# Designing a minibinder against a Paenibacillus acyl carrier protein

The binder covers a largely helical surface of an acyl carrier protein from Paenibacillus. A strip of nonpolar side chains runs along this surface, bordered by acidic residues and neighbouring loops. All structures and binding effects described here are computed, and none has been tested by experiment.

Target sequence: MDIGNQVRMLMSVDGCGILQAGEIQDTRTLYDIGLDSLRFMELVILLEERFGIELPDDILEVEPETMVSDIIGAVEACLIKKREQSSYGLTGDEANG

Starting binder, 89 residues: SLERFVEEFIDELQRMAREARDAGLFDLYETLRRLADRFERMYEEIVERRRRGELDEEEEREAFRAILRMLRRVFKRLFEYMRREARRQ

Modelled complex:
């Protein structure tokens, strides 16, 4: 499953957002797709649970210019770091389900 | 115990949700309700895995510790959000 597709799904009506997943393009800003601070707070939890990651605190400060691709990139970076640590994290359940 | 702390934070989210509803803060209420429900499901999954013998004692503690870290960060952001909303009024 494509990580970008999963992130966009969580940003959509199927997660915490107001648009269909197909309307969410990587170059759109979070503000443009209707993710206010409350919905973003929810998104962070959805992402952390879905992928078994802990997003860094600096990404958690939403900026008007933050793009969908910025969030996807942050998730991907966390997953790479988690894979490199493989035996230390609590990853079993999140990776499979 | 870590498990008890997780339960207490989830209970606090539920109480905050009721207070938000009573105050007419509908968007905050819905966010708090959904967060509490999600953390409750995470908590219950750990308990079920423990009951099935799928977690040793250390794995269980690490799982609750991860949830507790998420909860502490959520409360920090919630208090910041509520502070900003109070200033707008």
């Amino acid at each position: 499953m494509d990580i970008g597709n999963q992130v966009r799904m969580l940003m959509s009506v199927d997660g915490c957002g107001i648009l269909q997943a197909g309307e969410i393009q990587d170059t759109r800003t979070l503000y443009d797709i209707g993710l206010d601070s409350l919905r973003f707070m929810e998104l962070v939890i959805l992402l952390e649970e879905r992928f078994g990651i802990e997003l860094p605190d600096d990404i958690l400060e939403v900026e008007p210019e933050t793009m969908v691709s910025d969030i996807i990139g942050a998730v991907e970076a966390c997953l790479i770091k988690k894979r490199e640590q493989s035996s230390y994290g609590l990853t079993g359940d999140e990776a499979n389900g | 115990s870590l498990e008890r702390f997780v339960e207490e934070f989830i209970d606090e989210l539920q109480r905050m949700a009721r207070e938000a509803r009573d105050a007419g803060l509908f968007d905050l209420y819905e966010t708090l309700r959904r967060l509490a429900d999600r953390f409750e499901r995470m908590y219950e999954e750990i308990v079920e895995r423990r009951r099935r013998g799928e977690l040793d004692e250390e794995e269980e503690r690490e799982a609750f510790r991860a949830i507790l870290r998420m909860l502490r960060r959520v409360f920090k952001r919630l208090f910041e959000y509520m502070r900003r909303e109070a200033r707008r009024q």

The binder faces the target with its second and third helices. In the starting model, binder Leu35, Phe39, Met70 and Val74 gather around target Ile45, while binder Arg77 and Leu78 rest on target Met41. Binder arginines 34, 38, 69 and 73 form salt bridges with the acidic border. Each variant is made from the running best and compared with it, and every mutation is in the binder.

## 1. Leu35 to Tyr and Arg77 to Tyr

Predicted affinity is about the same, and the starting design remains the running best. Leu35 packs on target Ile45 and Arg77 on target Met41, but neither tyrosine keeps a steady contact. The binder adopts a different pose, perhaps because the rings do not fit the original one. A similar outcome can thus conceal a different interface.

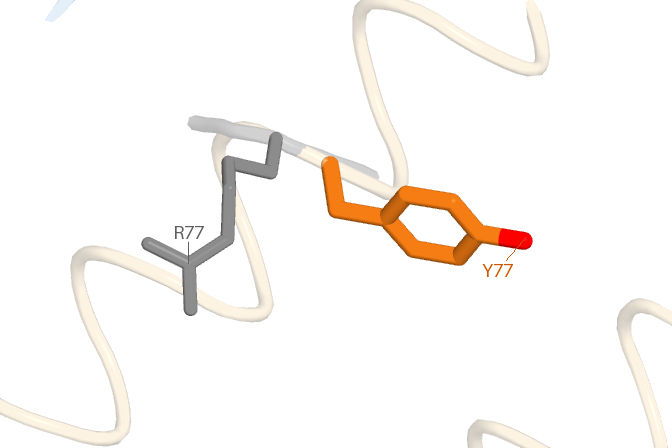
Arg77 to Tyr, with the old binder laid onto the new pose, old side chain gray and new orange; target residues, blue in these close-ups, are too distant to appear. The close-ups each come from a single predicted structure, whose polar contacts are dashed; only those that persist from model to model count as bonds in the text.

## 2. Leu28 to Trp, Glu62 to Gln and Leu78 to Val

This variant is predicted to bind more weakly and is set aside. In the running best, Leu28 grazes target Leu38, Leu78 packs on target Met41, and Glu62 has no steady partner. The variant cannot be placed confidently on the target. Tryptophan may crowd the edge, or valine may fall short of Met41, but the effects cannot be separated.

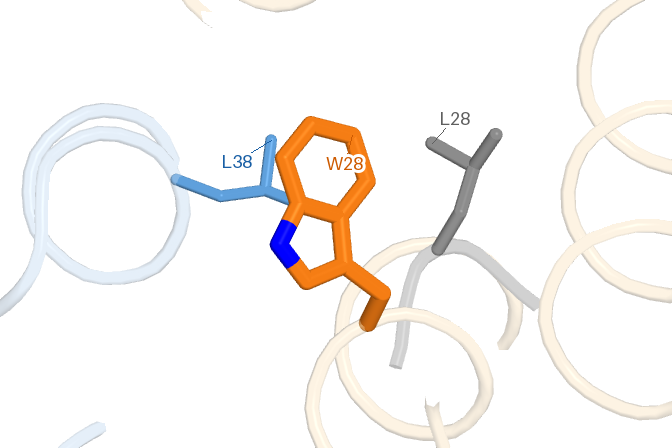
Leu28 to Trp, beside target Leu38.

## 3. Arg49 to Gln and Met70 to Asn

Predicted affinity falls, so neither mutation is kept. Arg49 makes no lasting target contact, whereas Met70 lies against target Ile45 and Glu48. The variant's pose is uncertain. A short, polar asparagine is plausibly a poor neighbour for isoleucine, though the mutation at 49 could also contribute.

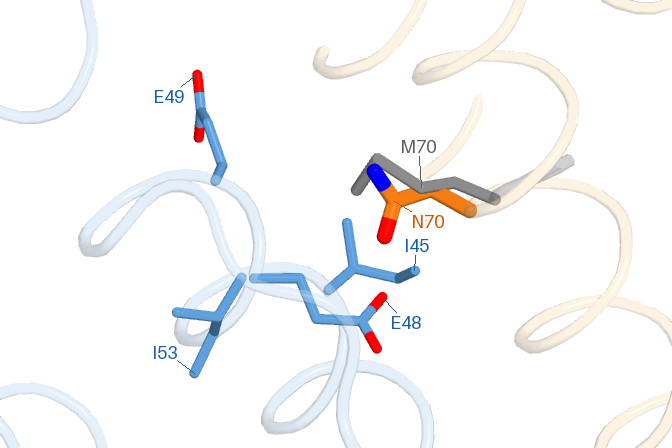
Met70 to Asn, laid onto the earlier pose, with target Ile45, Glu48, Glu49 and Ile53.

## 4. Glu62 to Met and Tyr81 to Ala

The pair brings a large predicted loss and is discarded. Tyr81 covers target Leu38, while Glu62 has no regular partner on the target. No reliable pose emerges for the variant. Cutting an aromatic ring down to a methyl group removes much packing surface, which makes position 81 the likelier cause.

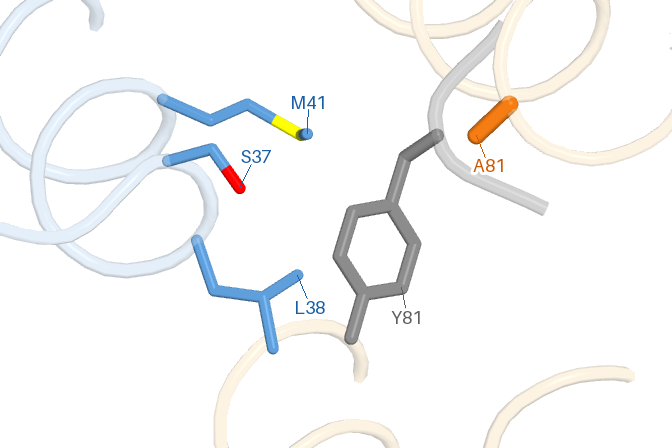
Tyr81 to Ala, laid onto the earlier pose, with target Ser37, Leu38 and Met41.

## 5. Thr31 to Gly and Arg77 to Met

This variant is predicted to bind much more tightly and becomes the running best. Where Arg77 packs only on target Met41, Met77 also reaches target Val44 and Leu60. Methionine is long and flexible like arginine but uncharged, which probably suits this nonpolar patch. Gly31 only brushes target Leu38, on which threonine packed, and may let the helix settle differently.

Elsewhere, binder Leu35 gains contact with target Met41, binder Arg38 moves its salt bridge from target Glu49 to Glu42, and binder Lys76 pairs with target Asp57. The credit belongs to the two mutations together.

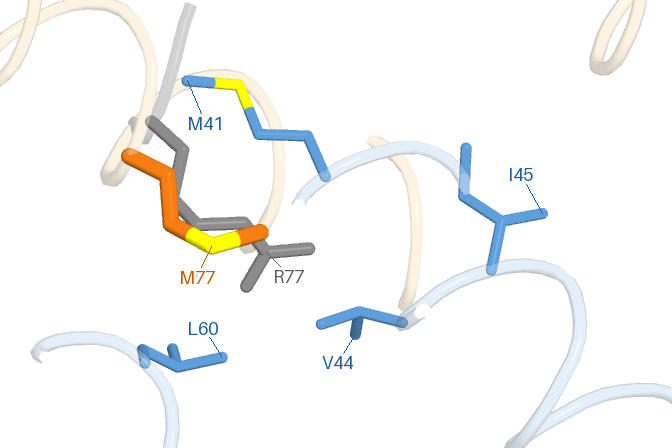
Arg77 to Met, with target Met41, Val44, Ile45 and Leu60.

## 6. Phe39 to Met

The result is a predicted loss, and Phe39 stays. Both side chains pack on target Ile45, so the contacts do not explain the difference. A rigid ring may fill the space better than a flexible chain, or give the binder's own helices more support.

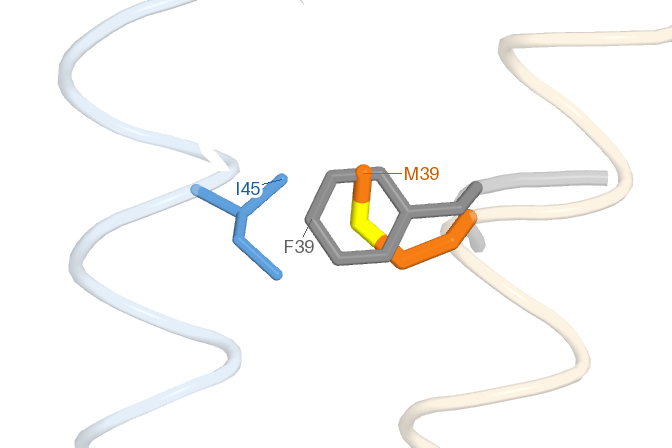
Phe39 to Met, beside target Ile45.

## 7. Val74 to Ile

Predicted affinity rises, and Ile74 joins the running best. Valine packs on target Ile45, and isoleucine, one carbon larger, spans both Ile45 and Met41. The extra carbon probably fills spare room over the nonpolar strip.

Binder Met77 also trades target Val44 for Phe40. The predicted gain comes even though binder Lys76 loses its salt bridge to target Asp57 and binder Glu45 approaches the like-charged target Glu49.

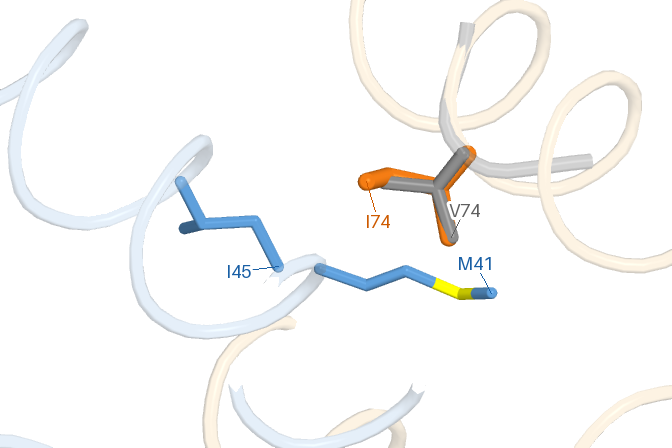
Val74 to Ile, with target Met41 and Ile45.

## 8. Arg73 to His

With this mutation the binder is predicted to bind far more weakly, so Arg73 is retained. Arginine forms salt bridges with target Glu48 and Glu54, packs on Glu54, and hydrogen-bonds to the backbone of target Leu55. Histidine manages only a hydrogen bond to Glu48. Shorter and mostly neutral, it seems unable to link the target's helix and loop. Nearby packing shifts too, with binder Met70 moving from target Ile45 to Glu48.

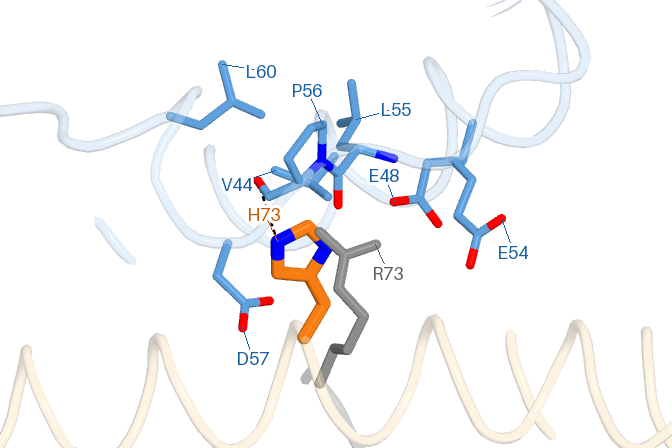
Arg73 to His, with target residues including Glu48, Glu54 and Leu55.

## 9. Leu35 to His

Predicted affinity falls sharply, and the mutation is dropped. In the running best, Leu35 packs on target Met41 and Glu42. His35 has no stable contact, and the binder docks differently. Tyrosine here also accompanied a new pose in variant 1, although without a predicted loss. Both results suggest that a ring with a polar group fits poorly in the original arrangement.

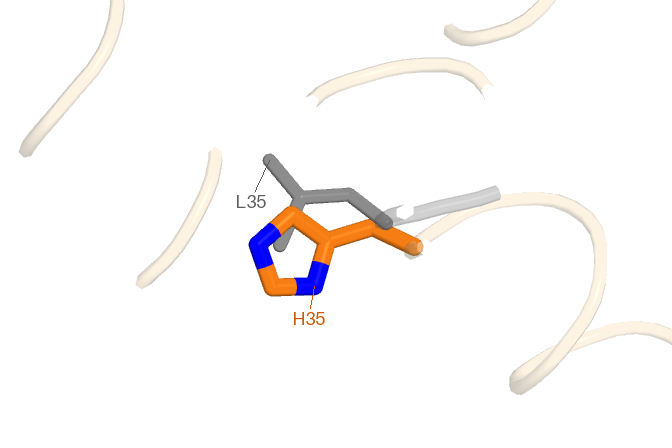
Leu35 to His, with the old binder laid onto the new pose and no target residue near enough to draw.

## 10. Arg69 to His and Met70 to Val

The variant is predicted to bind more weakly and is not carried forward. His69 replaces the salt bridge to target Glu54 with a hydrogen bond and packing. Met70 rests on target Ile45, but Val70 only skims Ile45 and Glu48. Binder Leu28 also loses its packing on target Leu38. Either the missing charge or the shorter reach could be responsible.

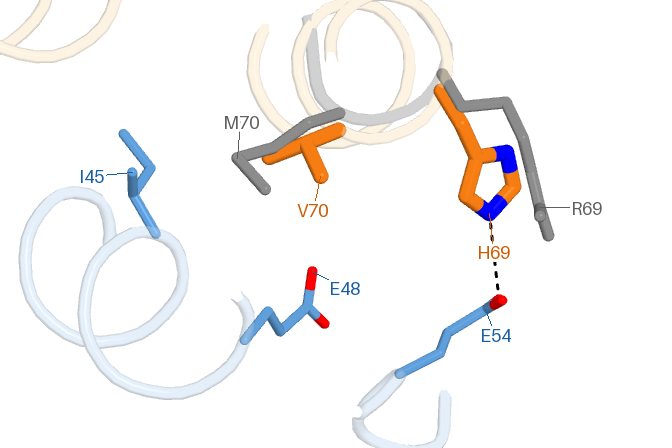
Met70 to Val and Arg69 to His, with target Ile45, Glu48 and Glu54.

## 11. Arg34 to Leu, Met70 to Lys and Arg73 to Lys

These mutations give a large predicted loss, leaving the running best unchanged. Leu34 gives up arginine's packing on target Arg39 and Glu42 and its salt bridge to Glu42. Lys70 leaves target Ile45 to pair with Glu48 and Glu49. Lys73 keeps the links to target Glu48 and the Leu55 backbone and touches Leu60, but loses Glu54.

Binder Arg38 also loses a hydrogen bond to the backbone of target Gly15. New salt bridges, including one from binder Lys76 to target Asp57, apparently do not make up for what is lost.

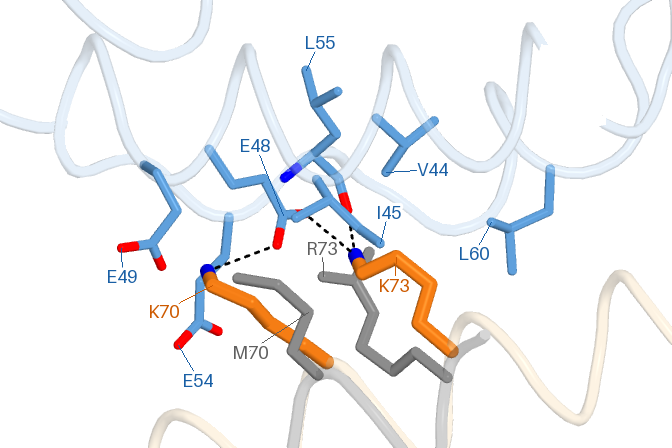
Arg73 to Lys and Met70 to Lys, with target residues including Ile45, Glu48, Glu49 and Glu54.

## 12. Arg73 to Gln and Ile74 to Val

Predicted affinity drops steeply, and both mutations are discarded. The modelling finds no dependable pose. Glutamine lacks the charge that pairs Arg73 with target Glu48 and Glu54, and valine removes the carbon that extended position 74 to target Met41. In light of variants 7 and 8, both probably contribute.

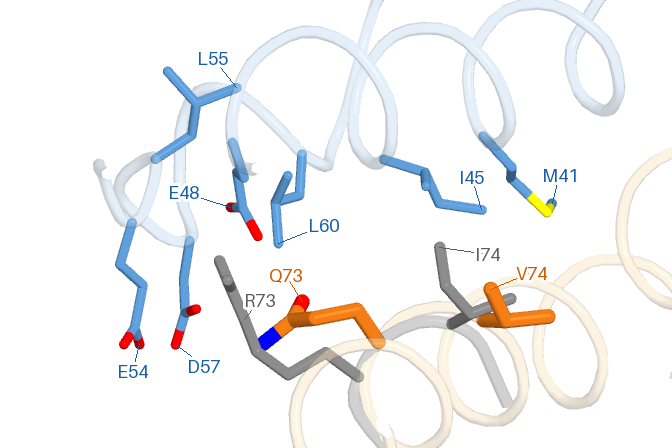
Arg73 to Gln and Ile74 to Val, laid onto the earlier pose, with target residues including Met41, Ile45, Glu48 and Glu54.

## 13. Arg34 to Gln and Phe39 to Tyr

This pair is predicted to bind much more weakly and is not kept. How it would sit on the target is unclear. Glutamine cannot reproduce the salt bridge from Arg34 to target Glu42, and tyrosine adds a hydroxyl to the ring that packs on target Ile45. Burying that hydroxyl could be costly, but neither mutation is tested alone.

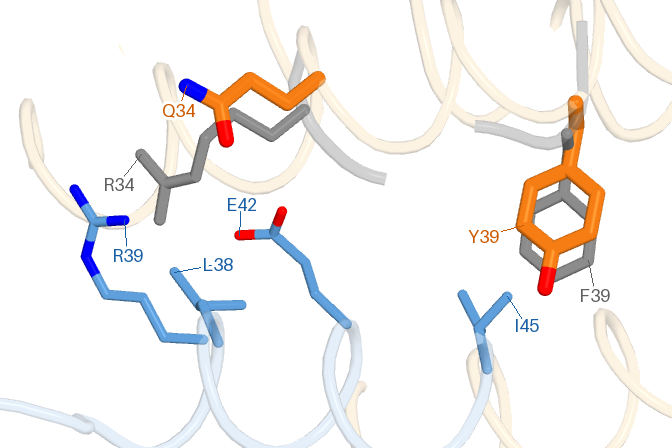
Arg34 to Gln and Phe39 to Tyr, laid onto the earlier pose, with target Leu38, Arg39, Glu42 and Ile45.

## 14. Asp27 to His, Arg41 to Glu and Met42 to Ile

The combination yields a predicted gain and becomes the running best. Asp27 only grazes target Leu38, whereas His27 hydrogen-bonds to target Asp36, removing a negative charge near that acidic residue. Ile42 packs on target Glu49, where methionine only brushed Ile45 and Glu49. Position 41 has no steady target contact before or after.

Binder Arg38, Met70 and Ile74 add packing on target Ile45, Glu49 and Val44, respectively. The fit appears closer overall, though no single mutation can take the credit.

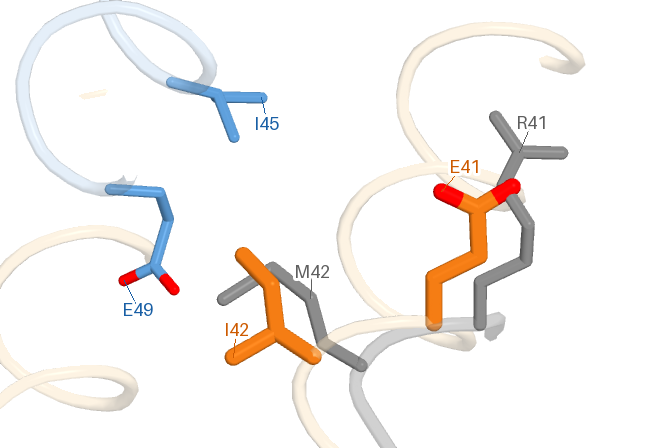
Met42 to Ile and Arg41 to Glu, with target Ile45 and Glu49.

## 15. Leu28 to Lys and Arg38 to Glu

A large predicted loss follows, and the running best stands. Leu28 packs on target Leu38. Binder Arg38 lies across target Glu42, Ile45 and Leu46, with a salt bridge to Glu42 and a hydrogen bond to the Gly15 backbone. The variant has no well-defined pose. Glutamate would probably repel Glu42, while lysine would bring a charge to a nonpolar contact.

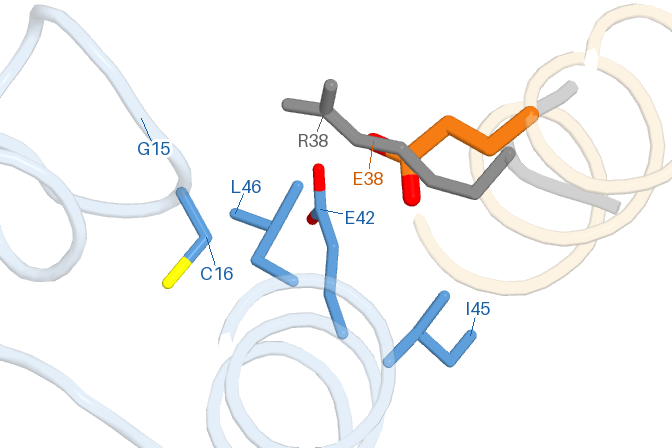
Arg38 to Glu, laid onto the earlier pose, with target Gly15, Cys16, Glu42, Ile45 and Leu46.

## 16. Leu35 to Met, Ile74 to Thr and Leu78 to Lys

Predicted affinity falls a long way, and none of these is retained. All the original side chains pack on target Met41, with Leu35 also touching Glu42 and Ile74 covering Val44 and Ile45. The variant cannot be docked with confidence. Methionine remains nonpolar, so the hydroxyl at 74 and the charge at 78 are the more obvious suspects.

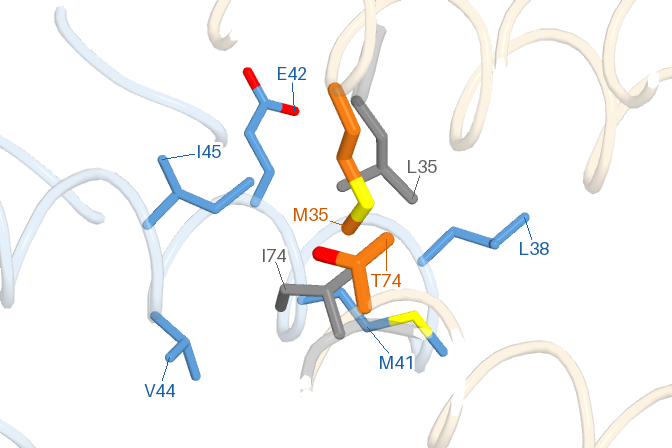
Leu35 to Met and Ile74 to Thr, laid onto the earlier pose, with target Leu38, Met41, Glu42, Val44 and Ile45.

## 17. Arg38 to Pro

The binder is predicted to bind far more weakly, so Arg38 stays. Proline keeps none of arginine's contacts with target Gly15, Glu42, Ile45 and Leu46, and the pose changes. Proline also lacks the backbone NH needed for helical hydrogen bonding, so the predicted loss may reflect a distorted helix as well as missing contacts.

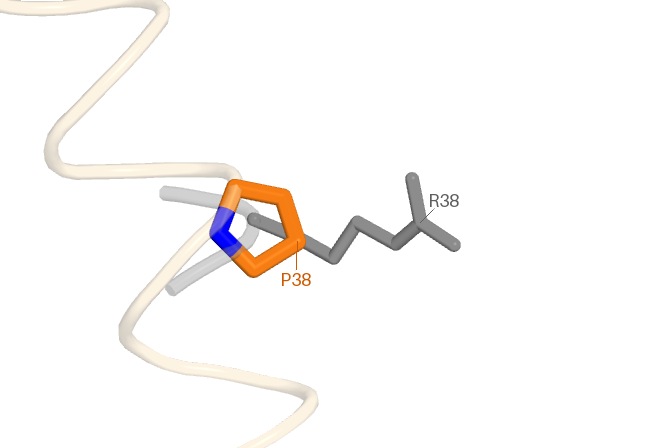
Arg38 to Pro, with the old binder laid onto the new pose and no target residue close enough to show.

## 18. Tyr43 to His and Met70 to Leu

Predicted affinity is essentially unchanged, and the running best is kept. Neither residue at 43 contacts the target steadily. Leu70 gives up methionine's packing on target Glu49 but holds on to Ile45. Together with the variants carrying asparagine, valine or lysine here, this suggests that position 70 needs a nonpolar side chain long enough to reach Ile45.

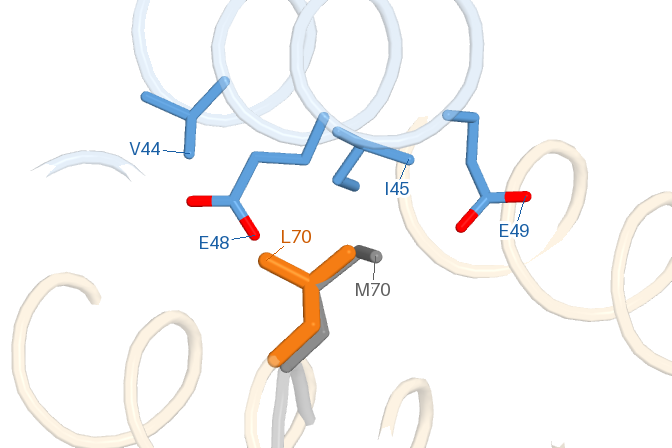
Met70 to Leu, with target Val44, Ile45, Glu48 and Glu49.

## 19. Arg69 to Ala

There is no appreciable predicted gain or loss, and Arg69 remains. Alanine gives up the salt bridge to target Glu54 and makes no other steady contact. That bridge therefore seems dispensable, perhaps because water competes for it at the rim. This points to Val70 as the likelier cause of the predicted loss in variant 10.

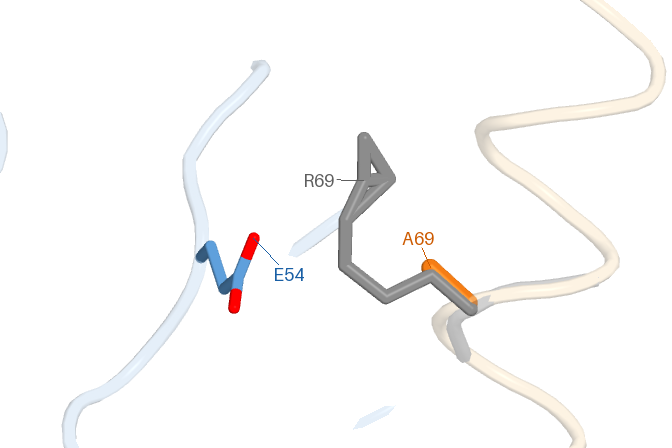
Arg69 to Ala, beside target Glu54.

## The final design and what the target wants

The overall best is variant 14, which carries Asp27 to His, Thr31 to Gly, Arg41 to Glu, Met42 to Ile, Val74 to Ile and Arg77 to Met. It is predicted to bind much more tightly than the starting design, and its interface is modelled with confidence.

Final binder: SLERFVEEFIDELQRMAREARDAGLFHLYEGLRRLADRFEEIYEEIVERRRRGELDEEEEREAFRAILRMLRRIFKMLFEYMRREARRQ

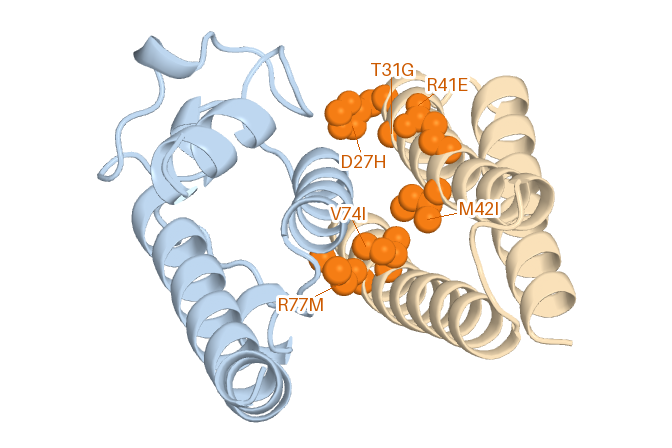
The final complex, with the target pale blue, the binder pale orange and side chains that differ from the start as orange spheres.

The predictions favor close nonpolar cover for target Leu38, Met41, Val44 and Ile45. On the binder, this means Leu35, Phe39, Ile74 and methionine or leucine at 70. Met77, introduced together with Gly31, extends the cover to target Phe40 and Leu60. Leu28, Leu78 and Tyr81 complete it, though they are only tested alongside other mutations.

Along the acidic border, the predictions favor binder Arg38 facing target Glu42 and the Gly15 backbone, and binder Arg73 facing target Glu48 and the Leu55 backbone. Both combine charge, hydrogen bonding and packing, whereas binder position 69 tolerates alanine. Binder Arg34 near target Glu42, His27 near target Asp36 and Ile42 on target Glu49 are supported only by combined mutations.

The predictions argue against polar or shortened side chains over the nonpolar strip, histidine at binder positions 35 and 73, glutamate or proline at 38, and trading nonpolar packing for extra salt bridges.